# Designing an antibody Fv against a Bacillus XkdW family protein

The target was an XkdW family protein from Bacillus: MIIYDAIMYKYPNAIPNQDFEIRAENGNVYISKWNLSESAPSQEELELWWEESQQYPAYIDEDPLKTLGEQLSQERIARKKIERANQTMENELAALKLELFHLKGGQEK

The starting Fv, numbered sequentially along each chain: VH: EVQLLESGGGLVQPGGSLRLSCAASGFTSDFPYEGWVRQAPGKGLEWVSSIHSYVNEIYYADSVKGRFTISRDNSKNTLYLQMNSLRAEDTAVYYCAKRPPYRRGKYRIYWGQGTLVTVSS VL: DIQMTQSPSSLSASVGDRVTITCRASQYIGRALNWYQQKPGKAPKLLIYSASFLQSGVPSRFSGSGSGTDFTLTISSLQPEDFATYYCQQYYSYLFTFGQGTKVEIK

Modelled complex:
């Protein structure tokens, strides 16, 4: 039984490594972190969700255009995260330049 | 559409080394399950190694343990197979396979075209 | 490890024949079984997932059945393009083992 697939079946909007984390130790796979508002599932619940997911395949075949749109949306989100990180670094640099200017006592030329 | 492209195959002497790469082209998604499958001439499919990103687990077939190392570069969505101490029985076409995130009721798996590794004197 | 055993190793059949291939897992795998078709020089092509569900674009003459440990791939009326090697694969565990394959040849 694959725990990741069971969770994503039950909570299709969950974000791996943010809303939950899975770890494997000595061949034992378990949920190491659970950040959803719902209670963390028991092993029995995970097994039930897994078996349900295997009995209910695609309820509608994916349109190729819809799949491309989802991929583009994910790329746009990733680009915005990079843009935000860059803006944060630029703001930090500007703050450091101003702090350096004040430590120099405002001596300009 | 996702396409997988293997590279790095070729002719090598026994005891030699090769590194295989599998790059995803097109718009790429997260691949929680990635692995290498090989097929020796005239033989069946053999699962060689896999990475399971969300469980931090790496698996190897007994025939390659200690000689092969699977790894990935998350920033490039590229999967690698470092093959050391190569033997004649490692001669095969090597395929990469990747499964995108589970989508309710839908199973998807992508395969590359394969890259030939020949280990011969 | 979960071992997958296919039967038969090869078979000969004529166009129009009903072909049946079996796969047995060494332990319970529920419905976590794929069937692949492979033609010489090509990557494997997924036919059936979750034991019985046809992948998009696969002709309806292909069907799968079974759960637990015993599984069957059936081709109801063999066509010329169906001469290939067929593999089962389990995905119940994190080790995705294959059966040894069944070669379907023209009689």

Nothing was tested at the bench, so all structures and binding effects here are a model's predictions.

## The CDR-H3 loop

The first design combined heavy Y102->P and heavy R104->E in CDR-H3, and it was a better predicted binder than the start. The starting Fv could not be placed reliably on the target, but now heavy P102 rested against target D5 and heavy E104 against target I77. Proline may have stiffened the loop, while glutamate reduced its considerable positive charge, though the two effects could not be separated. This design became the incumbent.

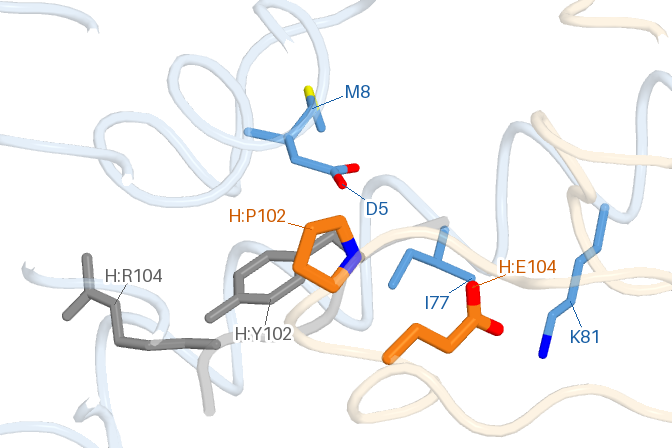
Heavy Y102->P and R104->E near target D5 and I77, with the old binder laid onto the new pose, old side chains gray, new ones orange and target residues blue. These views use one predicted model apiece and draw its polar contacts as dashes; the discussion ignores those that don't recur across predictions.

## CDR-H2, CDR-H1 and the light framework

Heavy V55->A, in CDR-H2, left predicted affinity about where it was. Valine had touched I22 and A24 on a target strand, whereas the shorter alanine reached only I22 in a shifted pose. The extra nonpolar contact seemed to count for little, and the incumbent stayed.

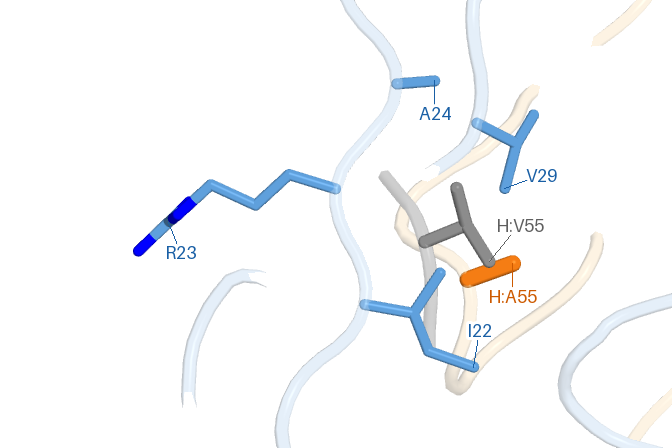
Heavy V55->A beside target I22, R23, A24 and V29.

With heavy H52->N, also in CDR-H2, predicted affinity was essentially unchanged. Histidine had lain against target Y4, which asparagine only grazed. As the Fv moved, it gained contacts around CDR-H2, including a hydrogen bond from the heavy Y54 backbone to target N17, but lost others at target Y9, W50 and E51. These may have cancelled out, and histidine was retained.

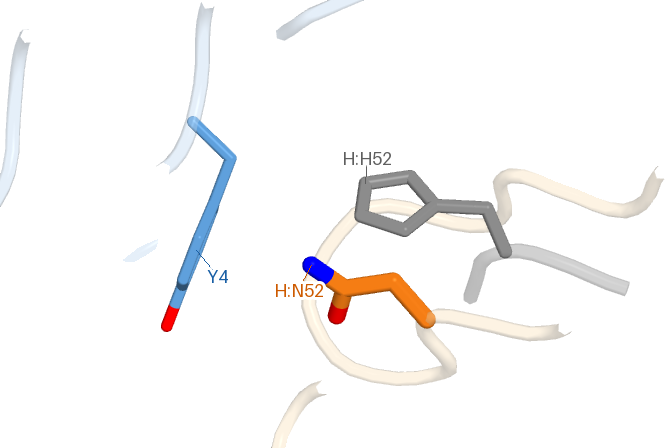
Heavy H52->N next to target Y4.

The framework mutation light Y49->M gave neither a better nor a poorer predicted binder. Tyrosine had contacted target A58, while the flexible methionine found no lasting partner. The pose changed, costing light Y28 its hydrogen bond to target E51 and light Y92 its contact with target M1. These losses were apparently tolerable, but the mutation was not carried forward.

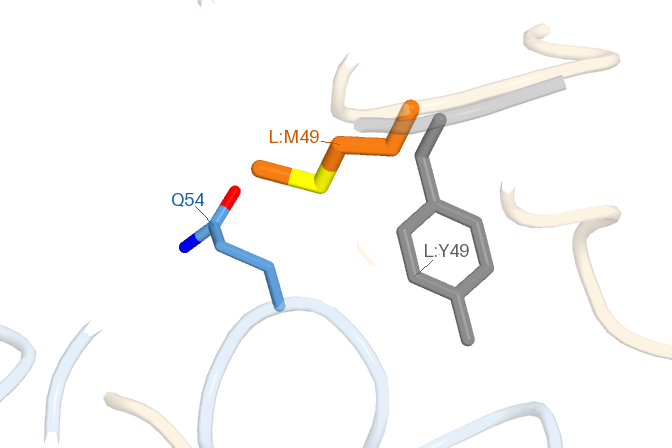
Light Y49->M near target Q54, with the old binder superposed on the new pose.

Heavy S29->L in CDR-H1 came together with heavy S53->Q in CDR-H2, and predicted affinity was higher. Heavy S29 had only brushed target K81, and neither heavy S53 nor the two replacements held a consistent contact. The Fv settled differently, however: heavy P102 reached target Y9 and heavy R108 hydrogen-bonded to the target Y56 backbone, while light-chain contacts with target E51 and V29 disappeared. The benefit was probably indirect, perhaps through loop shape, and could not be assigned to either mutation. Both passed into the new incumbent.

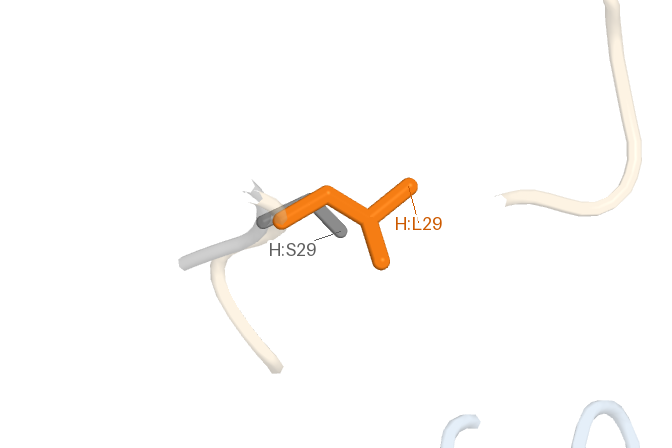
Heavy S29->L, with the old binder laid onto the new pose and no target residue close enough to draw.

Pairing heavy D30->W in CDR-H1 with heavy Y54->M in CDR-H2 produced a poorer predicted binder. Heavy D30 had just skimmed target Y4, but heavy Y54 had sat against both Y4 and P16, the sort of ring-rich surface that suits an aromatic side chain. The variant had no dependable pose. Either the lost ring or the bulky tryptophan could have been responsible, and both mutations were dropped.

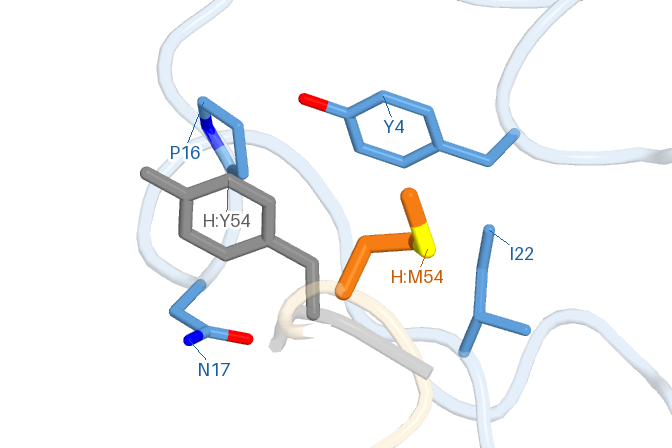
Heavy Y54->M by target Y4, P16, N17 and I22, with the variant laid onto the earlier design's pose.

## The middle of CDR-H3 and neighbouring CDR-H2

For heavy H52->Q in CDR-H2 with heavy R103->Y in CDR-H3, predicted affinity was lower. Glutamine lost the histidine's contact with target Y4. Arginine had hydrogen-bonded to the target Y9 backbone while lying along Y9, P12 and Y56, whereas tyrosine met only target M8. In the altered pose, heavy P102 also left target Y9 and heavy R108 lost its hydrogen bond. Since asparagine had been tolerated at heavy 52, the arginine was the likelier loss, although that was not tested alone. The incumbent stood.

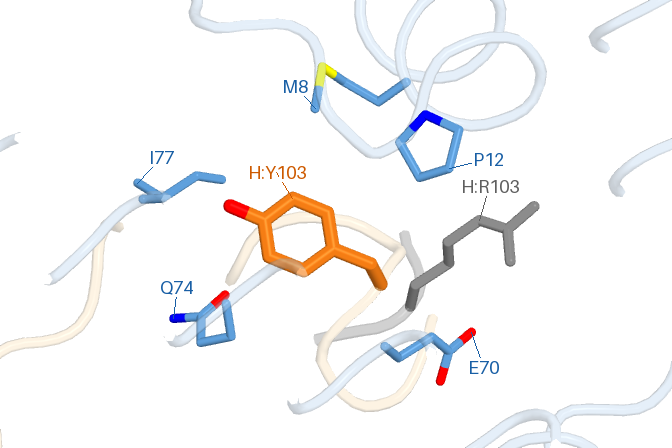
Heavy R103->Y among target M8, P12, E70, Q74 and I77, with the old binder superposed on the new pose.

Heavy K106->G, further along CDR-H3, made a better predicted binder. Lysine had been only marginally in touch with target A58 and Y59, and glycine stayed at the edge of A58. The notable change was next door: as the pose adjusted, heavy Y107 came against target D5 and S53 and hydrogen-bonded to S53, although heavy R108 let go of the target Y56 backbone. Glycine's backbone freedom plausibly helped the tyrosine settle. This design took over as the incumbent.

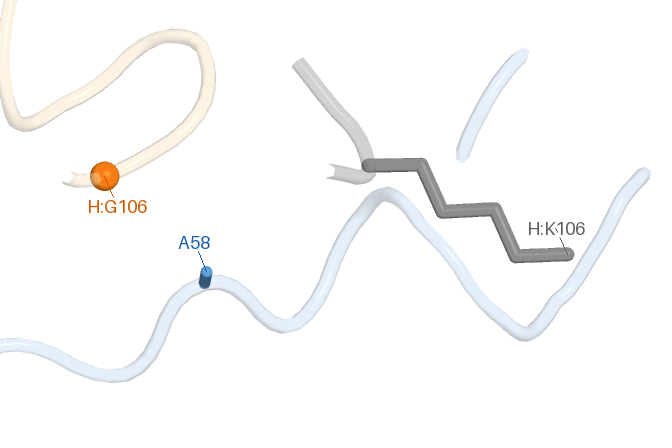
Heavy K106->G near target A58, with the old binder laid onto the new pose.

Predicted affinity fell when heavy R103->K was combined with heavy G105->W in the same loop. Lysine stayed against target Y9 and P12 but lacked arginine's backbone hydrogen bond and its reach to target Y56. Tryptophan contacted target I60 and Q71, where glycine had merely approached A58. The Fv moved, and heavy E104 formed backbone hydrogen bonds with target Y59 and I60, while light Y92 lost one to target M1. The new contacts evidently did not compensate for what was lost, and neither mutation was kept.

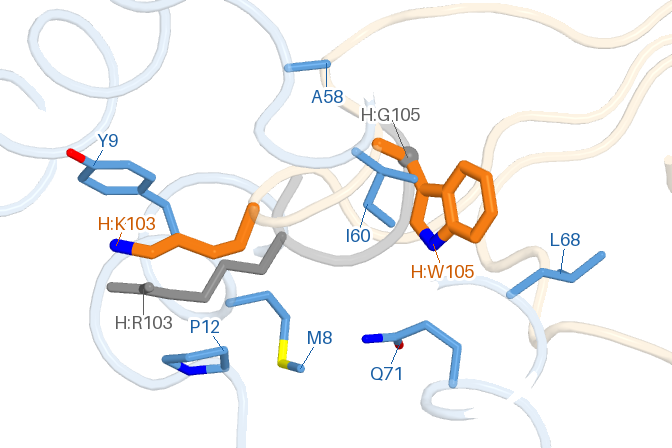
Heavy R103->K and G105->W with target Y9, P12, A58, I60 and Q71.

## CDR-L3 and the base of CDR-H3

Light F96->Y, in CDR-L3, made no appreciable difference to predicted affinity. Both rings made only glancing contact with target I2, and the added hydroxyl found no hydrogen-bond partner on the target. Phenylalanine remained.

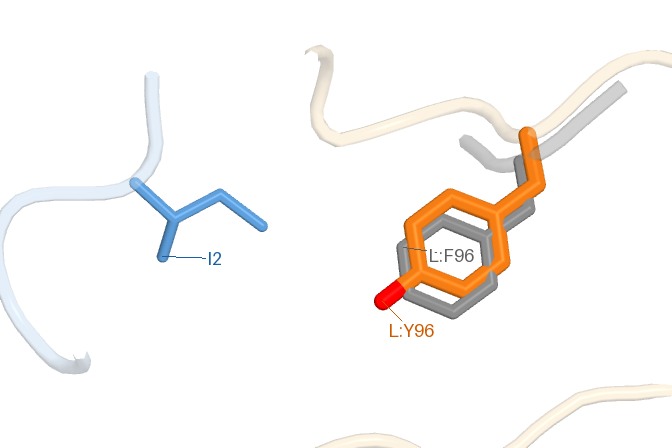
Light F96->Y beside target I2.

The reverse exchange nearby, light Y94->F, yielded a comparable predicted binder. Tyrosine had leaned on target I2 and V29, while phenylalanine only brushed I2. Elsewhere, the heavy Y54 backbone gained a hydrogen bond to target N17, which may have offset the looser fit. The incumbent was unchanged.

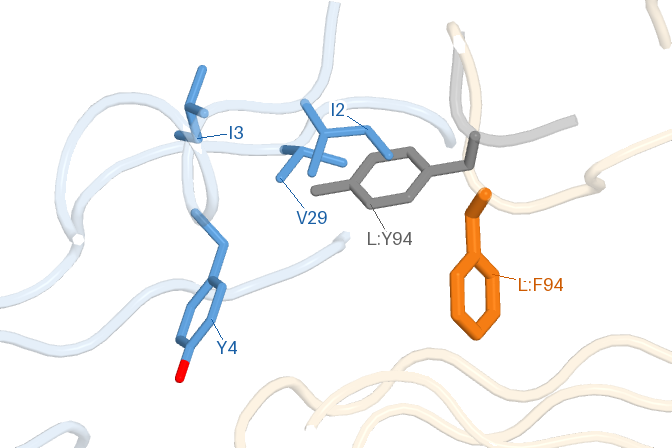
Light Y94->F near target I2, I3, Y4 and V29.

At the base of CDR-H3, heavy R99->K kept predicted affinity about level. Both side chains formed a salt bridge with target D5, suggesting that either positive group would serve. New heavy-chain contacts with target S73, R76 and R84, alongside the loss of light Y92's hydrogen bond to target M1, brought no net benefit, so arginine stayed.

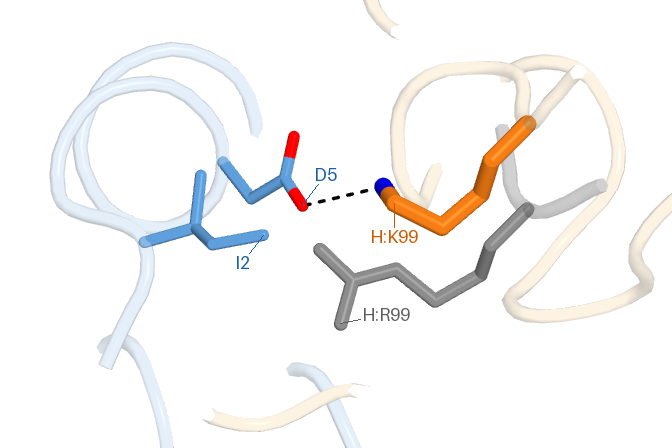
Heavy R99->K with target D5 and I2.

Back in CDR-L3, light Y91->H was about as good a predicted binder as the incumbent. Tyrosine had hydrogen-bonded to target Q54, whereas histidine only skimmed Q54 and I2. The heavy chain picked up contacts with target G69, L72 and S73, and light Y94 lost V29. The tyrosine's hydrogen bond looked dispensable, but histidine was not adopted.

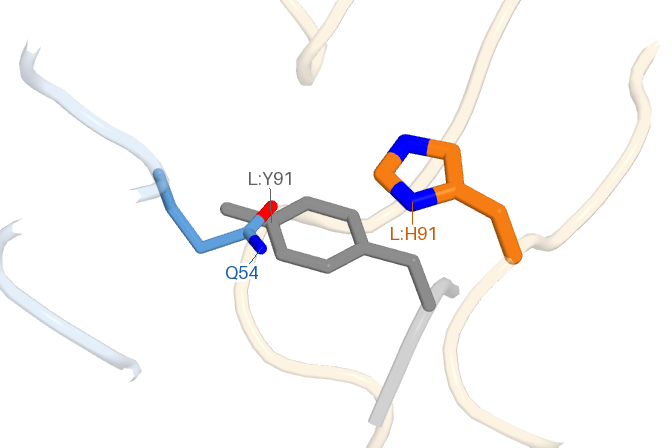
Light Y91->H next to target Q54.

With light Y91->G at the same position, predicted affinity rose. Glycine also gave up the hydrogen bond to target Q54 and scarcely reached I2, but the backbone of light A32 in CDR-L1 now hydrogen-bonded to Q54. Removing the ring may have opened room for that glutamine to approach the backbone, room that histidine would not have provided. This design became the incumbent.

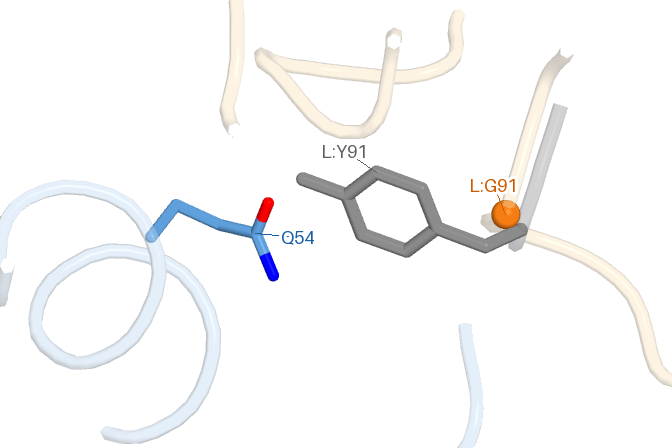
Light Y91->G next to target Q54.

## Around target Y4, Y9 and P57

Heavy P32->L in CDR-H1, together with heavy R103->K in CDR-H3, gave a far poorer predicted binder. Leucine preserved proline's contact with target Y4, but lysine left target Y9, P12 and Y56 and only grazed Y59. In the shifted pose, heavy P102 lost target Y9 and S53, and heavy Y107 lost its hydrogen bond to S53. A new hydrogen bond from light Y94 to the target I3 backbone did not rescue the design. Removing the proline may have reshaped CDR-H1 and compounded the loss of arginine. Both mutations were discarded.

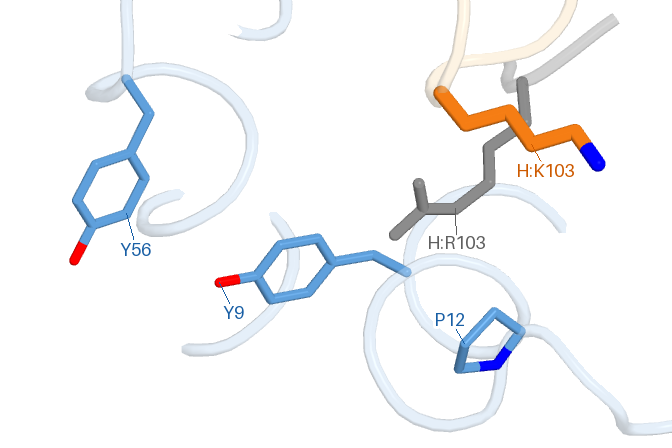
Heavy R103->K with target Y9, P12 and Y56.

Heavy R103->F in CDR-H3 with light Y49->L in the framework resulted in lower predicted affinity. Phenylalanine kept contact with target Y9 and P12, but missed Y56 and could not hydrogen-bond to the Y9 backbone. Light Y49 had by now been lying against target P57 and hydrogen-bonding to its backbone, while leucine hardly reached it. The light A32 bond to target Q54 also vanished. Both replacements removed a hydrogen-bond donor, so either could have contributed, and the incumbent held.

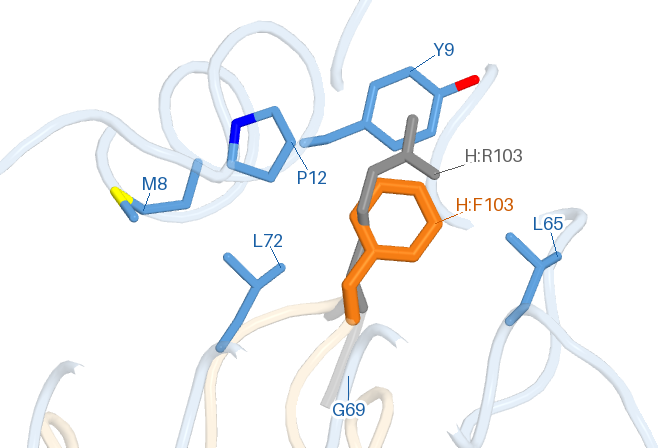
Heavy R103->F near target M8, Y9, P12 and L72, with the old binder laid onto the new pose.

## The whole interface

The best design carried heavy S29->L, S53->Q, Y102->P, R104->E and K106->G, plus light Y91->G. It was a far better predicted binder than the start, with a confidently modelled interface.

Its sequence was: VH: EVQLLESGGGLVQPGGSLRLSCAASGFTLDFPYEGWVRQAPGKGLEWVSSIHQYVNEIYYADSVKGRFTISRDNSKNTLYLQMNSLRAEDTAVYYCAKRPPPREGGYRIYWGQGTLVTVSS VL: DIQMTQSPSSLSASVGDRVTITCRASQYIGRALNWYQQKPGKAPKLLIYSASFLQSGVPSRFSGSGSGTDFTLTISSLQPEDFATYYCQQGYSYLFTFGQGTKVEIK

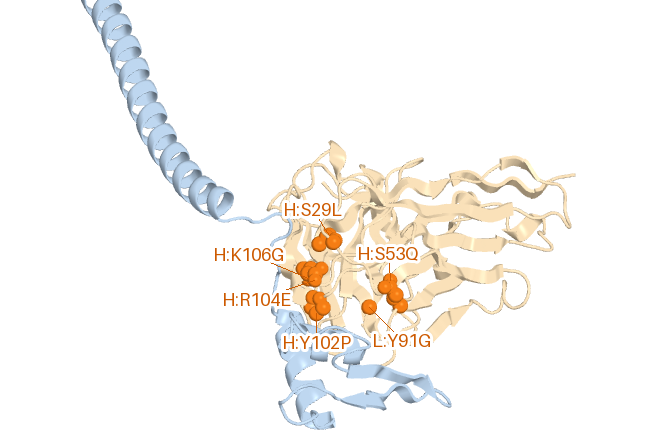
The final complex, with the target pale blue, the binder pale orange and side chains that differ from the start as orange spheres.

The predictions favored CDR-H3 as the core of the interface: a positive charge at heavy 99 for target D5, proline at heavy 102 against target D5, Y9 and S53, and tyrosine at heavy 107 hydrogen-bonding to target S53 and Q54. Heavy R103 and R108 bonded to exposed target backbone, at Y9 and at P57 and A58 respectively. Around this core, rings met the target's rings and nonpolar patches: heavy P32, H52 and Y54 at target Y4, light Y49 and F53 at P57, light Y92 at M1 and W50, and light Y94 and F96 at I2.

They also favored glycine at heavy 106 and light 91, where it seemed to let neighbours engage target S53 and Q54. Conservative swaps at heavy 55 and 99 or light 94 and 96 offered no predicted gain. The main thing to avoid was replacing heavy R103: every such design lost the hydrogen bond to target Y9 and was a poorer predicted binder, although each also carried another mutation. With the same caveat, the predictions argued against tryptophan at heavy 30 or 105 and against giving up heavy P32 or Y54.